Q: What chemical problem does this site on a bacterial DUF559 domain-containing protein pose?

A: It mixes greasy side chains with polar backbone and charged residues. A binder, here a nanobody, must cover the greasy parts while replacing the hydrogen bonds that polar groups make with water. All structures and binding effects here are computed estimates, untested by experiment.

Q: These are the sequences, each numbered consecutively rather than by an antibody scheme.

Target: MTDRIFNKNKTKEKRRSLRQKETEAEKITWNRLRGRKFMELKFRRQYSIGEYIVDFYCPELNLVVEIDGLIHFRKENREYDKVRTEFINSLGIKVVRFRNKEVLEDIDTVLAKLKDYISDKR

Starting nanobody: EVQLVESGGGLVQPGGSLRLSCAASGRTSSIFATGWFRQAPGKGRELVASINSGNGITYYPDSVEGRFTISRDNAKRMVYLQMNSLRAEDTAVYYCAAILRESYPLLFDYWGQGTQVTVSS

A model of the two together, with the target as the first chain:
């Protein structure tokens, strides 16, 4: 009895911790993108494209930037993410994805990769 | 606002071709993207082609890839759908639709009345 209760609570606490890290990675990224601080580009946060809400959207480049959580938490949503990405792409909007871990460990490298992607697509 | 009028539908044999036209009027300079949708009886609307007004990037689902081509003529305010190698399952009402840049959320909010395409022996 105690083991079943403990295991459920441990799993729930682990999922809460993963969601908190995902939110923190998004906050770190937003602090670096907002106010045209990155390449003087305007980004919007939590922007609606069709039925979907995206983490960051740059209208000038038709570019979405997404910060993805841990793969285990998102496994049940793989088909949803594929359909969502195809819809966004169908509008001529590109999607670039970074992992939460990459942002939490080295946001400067993430921004350098983003800058390289943008420069290659111009 | 924007108004869209489709034309070019009709009856065609399997393997045949049709070219649909979408004439846009009104604030056409505000169009963010134009798409062609189709709706077969008893089914929902399905996107079959789209083109982004800014970067010209096109999209096709697997069901029509290689057979359908979307293109535009900005001077004439026209968007076209060339449909080749038509099959019975392409039978549907075809709609032109547009997203305006000022739309939030970005949605296909503007629709034509549709044009019937029938592929039958």
């Amino acid at each position: 009895m105690t083991d079943r209760i403990f295991n459920k609570n441990k799993t729930k606490e682990k999922r809460r911790s993963l969601r908190q890290k995902e939110t923190e990675a998004e906050k770190i990224t937003w602090n670096r993108l907002r106010g045209r601080k990155f390449m003087e580009l305007k980004f919007r946060r939590q922007y609606s494209i069709g039925e979907y809400i995206v983490d960051f959207y740059c209208p000038e480049l038709n570019l979405v930037v997404e910060i993805d959580g841990l793969i285990h938490f998102r496994k049940e949503n793989r088909e949803y993410d594929k359909v969502r990405t195809e819809f966004i792409n169908s509008l001529g909007i590109k999607v670039v994805r970074f992992r939460n871990k990459e942002v939490l460990e080295d946001i400067d490298t993430v921004l350098a990769k983003l800058k390289d992607y943008i420069s290659d697509k111009r | 606002e924007v108004q869209l009028v489709e034309s070019g539908g009709g009856l065609v044999q399997p393997g045949g071709s049709l070219r649909l036209s979408c004439a846009a009027s009104g604030r056409t300079s505000s169009i963010f993207a134009t798409g062609w949708f189709r709706q077969a009886p008893g089914k929902g609307r399905e996107l079959v082609a789209s083109i982004n007004s800014g970067n010209g990037i096109t999209y096709y689902p697997d069901s029509v890839e290689g057979r359908f081509t979307i293109s535009r003529d900005n001077a004439k305010r026209m968007v076209y759908l060339q449909m080749n190698s038509l099959r019975a399952e392409d039978t549907a009402v075809y709609y032109c639709a547009a997203i305006l840049r000022e739309s939030y959320p970005l949605l296909f909010d503007y629709w034509g009345q549709g044009t019937q395409v029938t592929v039958s022996s």

What happens to binding with glutamate in place of the binder's Tyr104?

A: It likely goes down. Tyr104, in CDR3, lies against the target's Tyr47 and Ser48 and hydrogen-bonds to the Ser48 backbone. The variant has no reliable pose, so the cause is unclear.

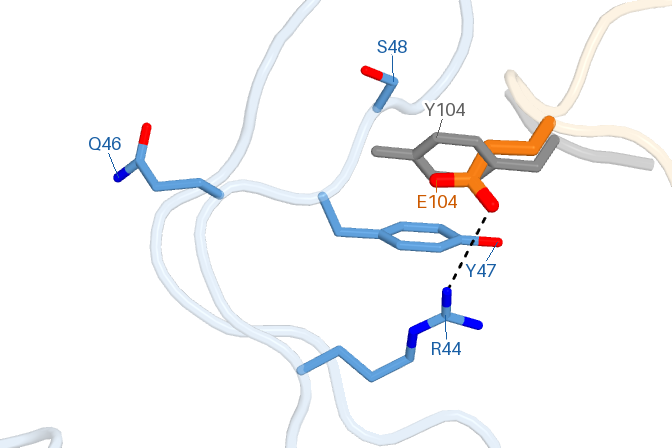
Glutamate at 104 near the target's Tyr47 and Ser48, with the old side chain gray, the new orange and target residues blue. The close-ups each come from a single predicted structure, whose polar contacts are dashed; the discussion ignores those that don't recur across predictions.

Q: Does asparagine in place of Leu106 make the binder less effective?

A: Yes, far less in the prediction. This CDR3 leucine nestles against the target's Tyr47, Ile49 and Tyr57, while its backbone pairs with Ser48 and Gly50. The variant's placement is uncertain, but a polar amide probably suits those greasy neighbors poorly.

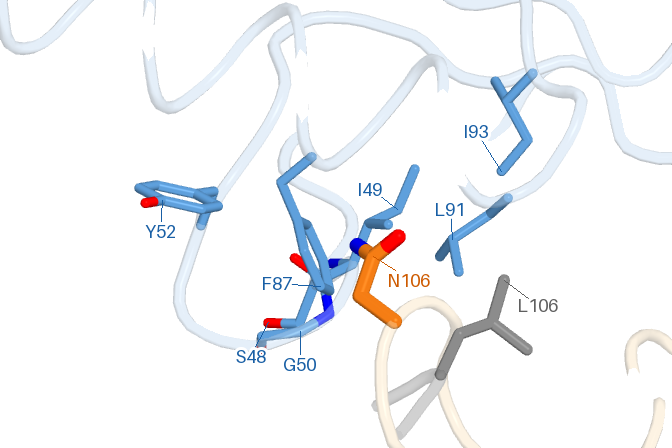
Asparagine at 106, overlaid near the target's Ile49, Leu91 and Ile93.

Q: Do glutamine in place of Asn52 and phenylalanine in place of Tyr104 leave affinity intact?

A: No, predicted affinity drops. Asn52, in CDR2, hydrogen-bonds to the target's Leu91 backbone and touches Gly92. Glutamine lengthens that side chain, while phenylalanine lacks Tyr104's hydroxyl. No dependable pose emerges, and either mutation could be responsible.

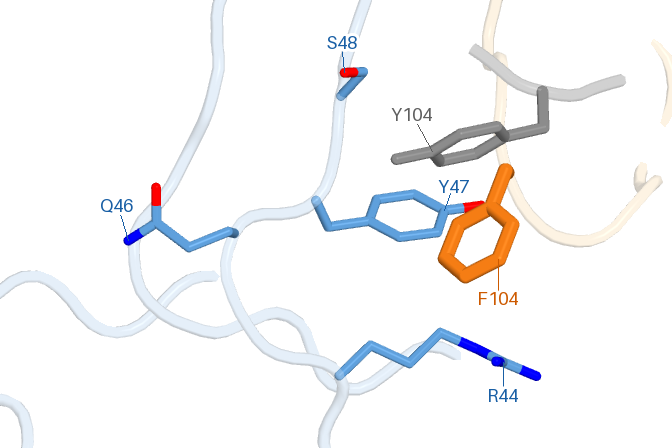
Phenylalanine at 104, overlaid near the target's Tyr47 and Ser48.

Q: What happens with phenylalanine in place of Tyr59 and tyrosine in place of Leu106?

A: Binding likely weakens. Tyr59, in CDR2, rests on the target's Ser90. It loses a hydroxyl while position 106 gains a bulky ring, and the uncertain pose cannot separate their effects.

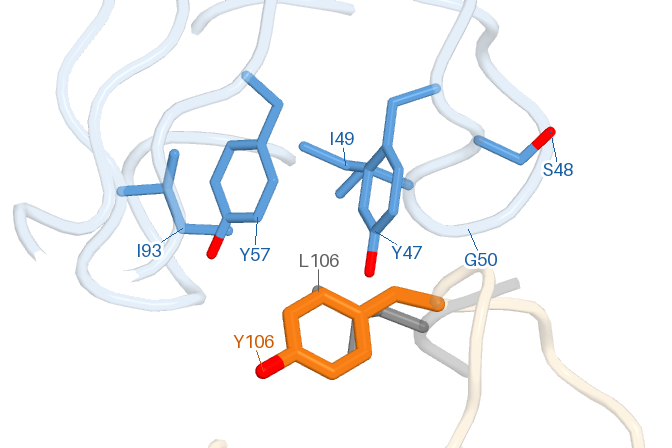
Tyrosine at 106 near the target's Tyr47, Ile49 and Tyr57.

Q: Does valine in place of Ala33 make the binder less effective?

A: No, it is predicted to be far more effective. Alanine at this CDR1 position makes no lasting contact, whereas valine reaches the target's Leu91. Covering that greasy side chain plausibly outweighs the binder's Phe32 losing touch with the target's Asn62. This becomes the working design.

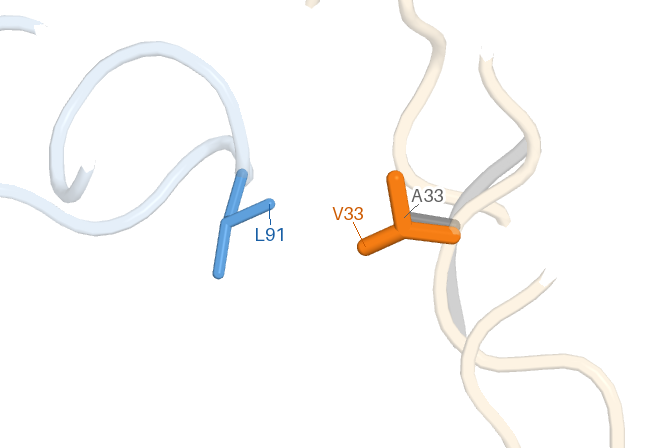
Valine at 33 beside the target's Leu91.

Q: Does affinity survive leucine in place of both Asn55 and Tyr104?

A: No, computed affinity drops sharply. Asn55, in CDR2, hydrogen-bonds to the target's Gly92 backbone, which leucine's side chain cannot do. Tyr104's ring against the target's Tyr47 also goes. With no trustworthy pose, the blame stays unassigned.

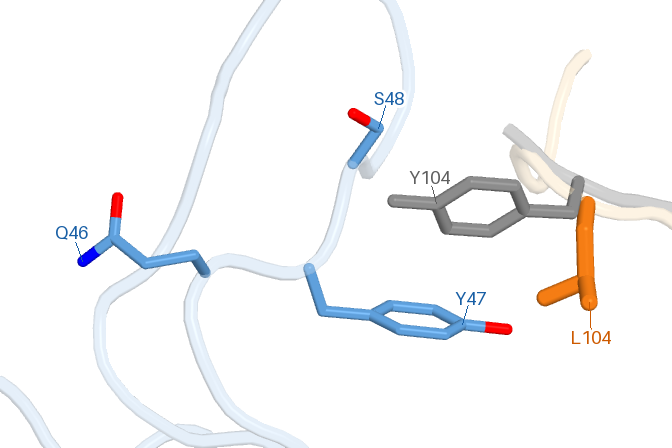
Leucine at 104, overlaid near the target's Tyr47 and Ser48.

Q: What happens with glutamine in place of Phe32, asparagine in place of Tyr104, histidine in place of Pro105 and tyrosine in place of Leu106?

A: Binding likely falls steeply. Phe32 touches the target's Ile93, and the other three line its Tyr47 to Gly50 stretch. Much close packing is altered at once, and the variant cannot be placed reliably.

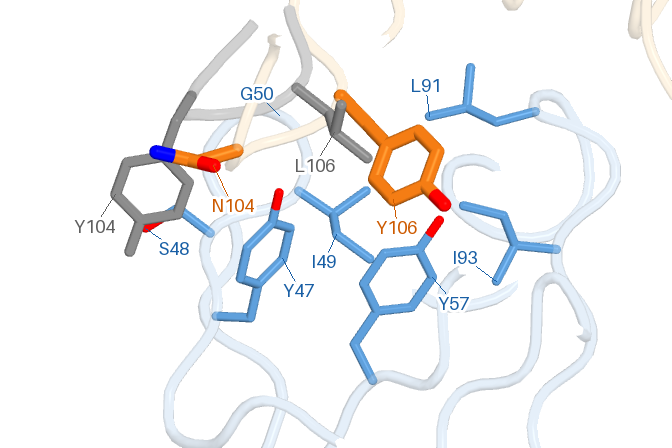
Tyrosine at 106 and asparagine at 104, overlaid near the target's Tyr47, Ser48 and Ile49.

Q: Does lysine in place of Ile57 make the binder less effective?

A: Yes, much less in the model. This CDR2 isoleucine rests on the target's Gly92. Lysine brings a positive charge close to the target's Lys94, so repulsion is the likely cause.

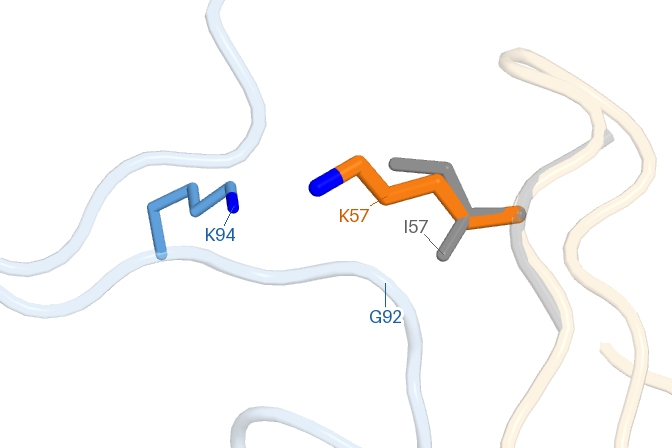
Lysine at 57 near the target's Gly92 and Lys94, with the old binder overlaid.

Q: Do valine in place of Ile99 and glutamate in place of Tyr104 leave affinity intact?

A: Predicted affinity actually increases, and both enter the working design. Shortening CDR3 residue 99 leaves it only grazing the target's Leu91. Glu104 keeps the packing on Tyr47 and Ser48 and bonds to the Ser48 backbone. The binder's Glu102 gains a salt bridge to the target's Arg44 and a backbone hydrogen bond to Tyr47, and Phe32 regains the target's Asn62. Glu104 alone fared worse earlier, so its effect seems to depend on Val33, Val99 or both.

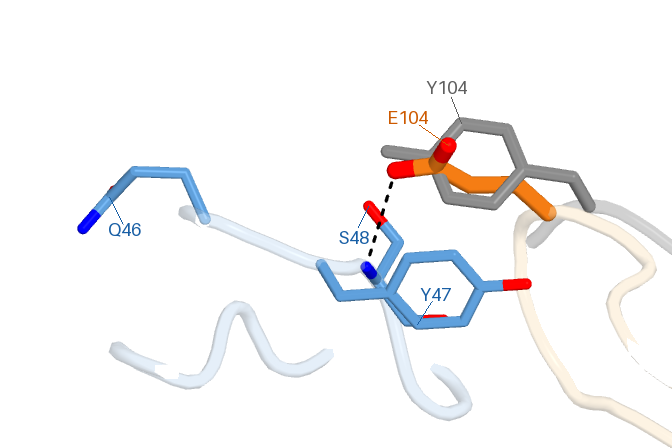
Glutamate at 104 beside the target's Gln46, Tyr47 and Ser48.

Q: What happens with glycine in place of Leu106?

A: Binding likely goes far down, and no credible pose remains. Glycine removes the side chain that fits against the target's Tyr47, Ile49 and Tyr57, and its flexibility may loosen the backbone pairing.

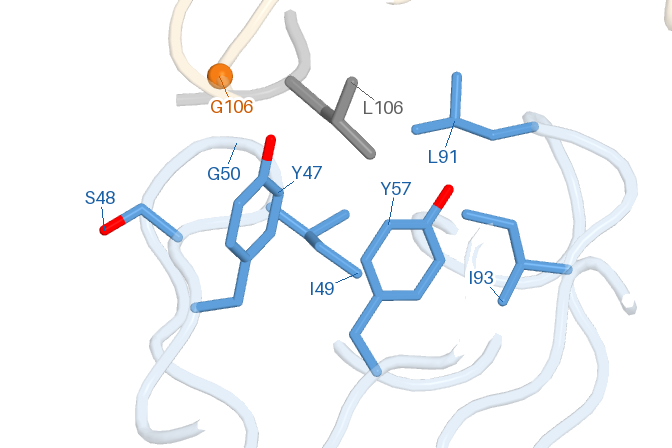
Glycine at 106, overlaid near the target's Tyr47, Ile49 and Tyr57.

Q: Does tryptophan in place of both Phe32 and Val33 make the binder less effective?

A: Yes, by a wide predicted margin. The original pair touches the target's Asn62, Ile93 and Leu91. Two large rings may overcrowd that surface, though the pose is too uncertain to tell.

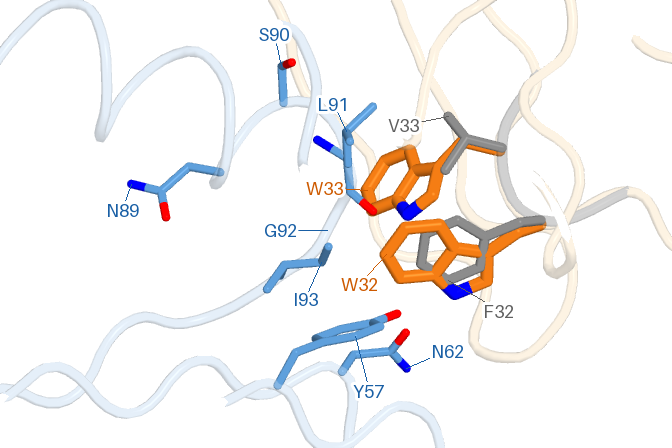
Tryptophans at 32 and 33, overlaid near the target's Asn62, Leu91 and Ile93.

Q: Does glutamate in place of Leu107 leave affinity intact?

A: Computed affinity actually rises, making this the working design. Leu107, in CDR3, lies on the target's Gly50. Glutamate only brushes it, and the binder's Pro105 takes up that contact. These small changes do not clearly explain the gain.

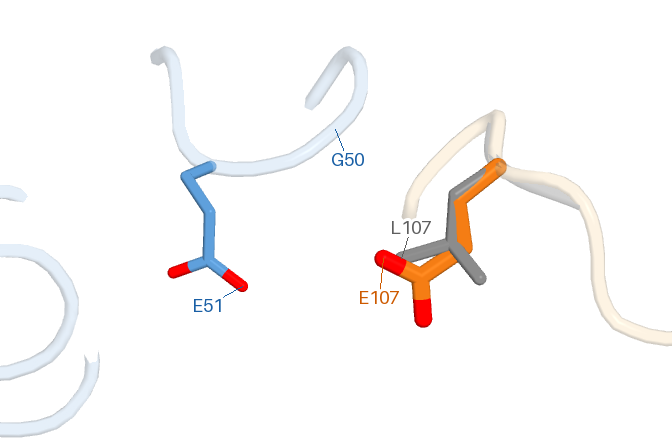
Glutamate at 107 near the target's Gly50 and Glu51, with the old binder overlaid.

Q: What happens with alanine in place of Ile57?

A: Binding likely stays about level. Alanine gives up most of the contact with the target's Gly92, suggesting that this packing matters little and that lysine's problem was its charge. The working design keeps isoleucine.

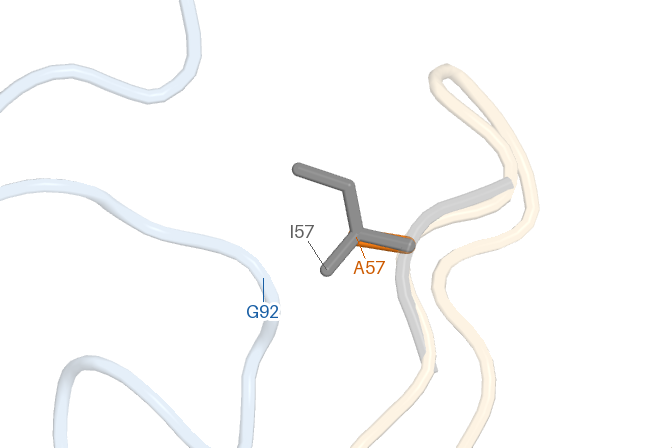
Alanine at 57 near the target's Gly92.

Q: Does leucine in place of Phe32 make the binder less effective?

A: No, it is modelled as about equally effective. Phenylalanine presses on the target's Asn62 and Ile93, while leucine merely skims Tyr57 and Asn62. The ring seems dispensable, though the working design is unchanged.

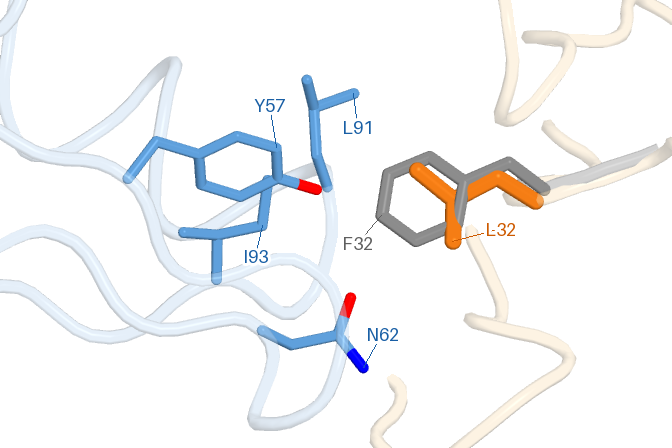
Leucine at 32 near the target's Tyr57, Asn62 and Ile93.

Q: Does tryptophan in place of Leu106 leave affinity intact?

A: No, predicted affinity plunges. The binder shifts, and tryptophan lies on the target's Leu91 and Ile93, giving up leucine's packing and backbone pairing. The binder's Phe32 and Glu102 also lose contacts, despite new ones at Ser50 and Tyr59. The ring is probably too large for leucine's niche.

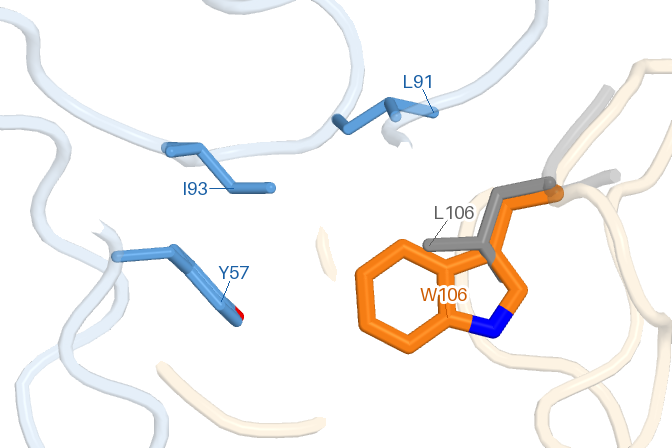
Tryptophan at 106 near the target's Tyr57, Leu91 and Ile93, with the old binder overlaid.

Q: What happens with methionine in place of Phe32, proline in place of Ile57, aspartate in place of Tyr59 and aspartate in place of Glu104?

A: Binding likely drops a long way. On the target, Met32 keeps only Ile93, Pro57 hardly reaches Gly92 and Asp59 still meets Ser90. Glu104 reaches the target's Ser48 and, in this working design, forms a salt bridge with Arg19; the shorter aspartate loses both. The binder's Asn55 and Glu102 lose hydrogen bonds too, so no single cause is established.

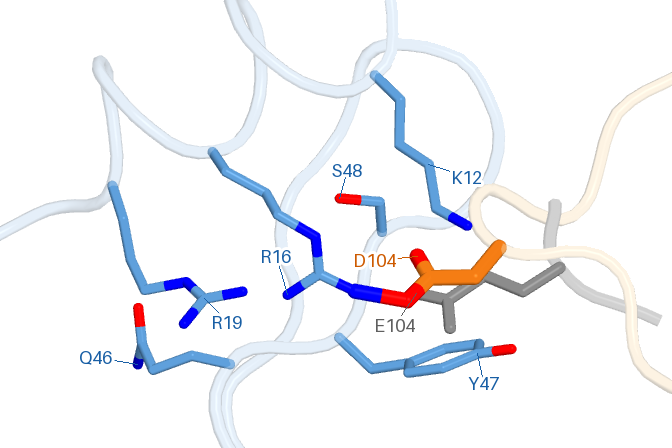
Aspartate at 104 near the target's Arg19, Tyr47 and Ser48.

Q: Does lysine in place of Ser50 make the binder less effective?

A: Yes, far less by prediction. This small CDR2 serine hydrogen-bonds to the target's Ser90 backbone. Lysine still bonds to Ser90 and leans on Leu91, but the pose moves and the binder's Phe108 leaves Leu91. There seems to be too little room.

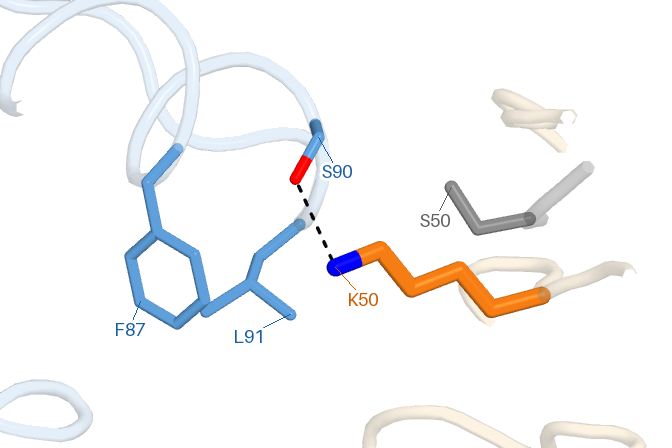
Lysine at 50 near the target's Phe87, Ser90 and Leu91.

Q: Do leucine in place of Phe32, serine in place of Gly54, aspartate in place of Glu102 and glycine in place of Asp109 leave affinity intact?

A: Predicted affinity actually improves, and all four are kept. Leu32 again makes only light contact, while Ser54 in CDR2 adds a hydrogen bond to the target's Asn62. Asp102 loses the salt bridge to the target's Arg44 but keeps the backbone bond to Tyr47, and Glu104 gains another bond to Ser48. Position 109 has no lasting contact either way. The new hydrogen bonds may help, but no mutation can be credited alone.

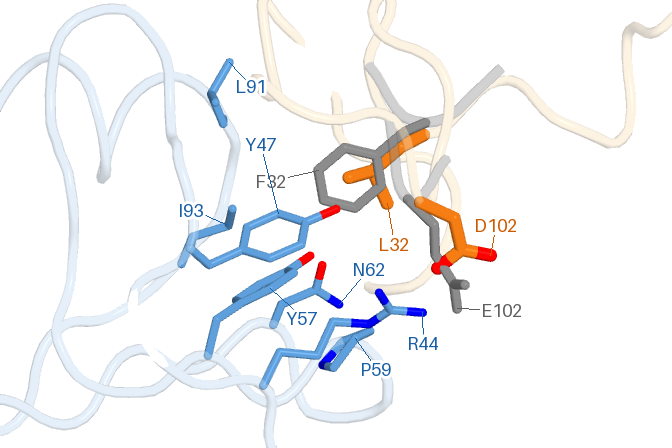
Aspartate at 102 and leucine at 32 near the target's Arg44, Tyr47, Tyr57 and Asn62.

Q: Which design comes out best overall?

A: That last one, predicted to bind far better than the start, with a confidently modelled interface. It carries Leu32, Val33, Ser54, Val99, Asp102, Glu104, Glu107 and Gly109.

Final nanobody: EVQLVESGGGLVQPGGSLRLSCAASGRTSSILVTGWFRQAPGKGRELVASINSSNGITYYPDSVEGRFTISRDNAKRMVYLQMNSLRAEDTAVYYCAAVLRDSEPLEFGYWGQGTQVTVSS

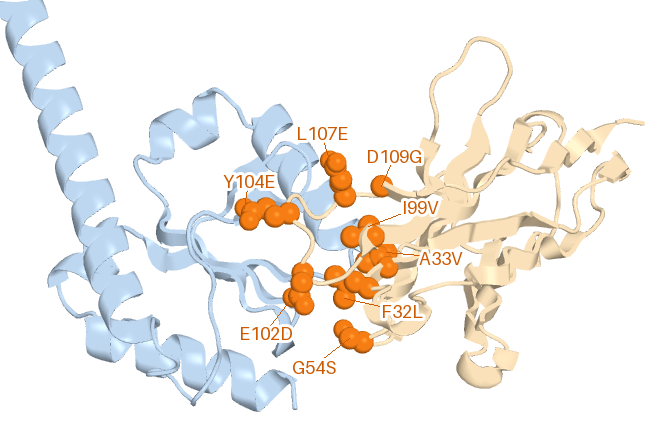
The final complex, target pale blue and binder pale orange, with side chains that differ from the start as orange spheres.

Q: What does this target want from a binder?

A: The predictions favor a CDR3 that pairs with the target's Tyr47 to Gly50 backbone, anchored by leucine at 106; every variant replacing it fares worse. They also favor covering the target's Leu91 with a compact valine at 33, alongside the binder's Phe108.

In CDR2, the favored design uses small polar side chains at 50, 52, 54 and 55 to hydrogen-bond with the target's Asn62 and its Ser90 to Gly92 backbone. Glutamate suits 107, and suits 104 in the right surroundings, while 32 and 57 tolerate smaller nonpolar residues. The predictions argue against bulky, polar or absent side chains at 106, paired tryptophans at 32 and 33, lysine at 50, and positive charge at 57 beside the target's Lys94.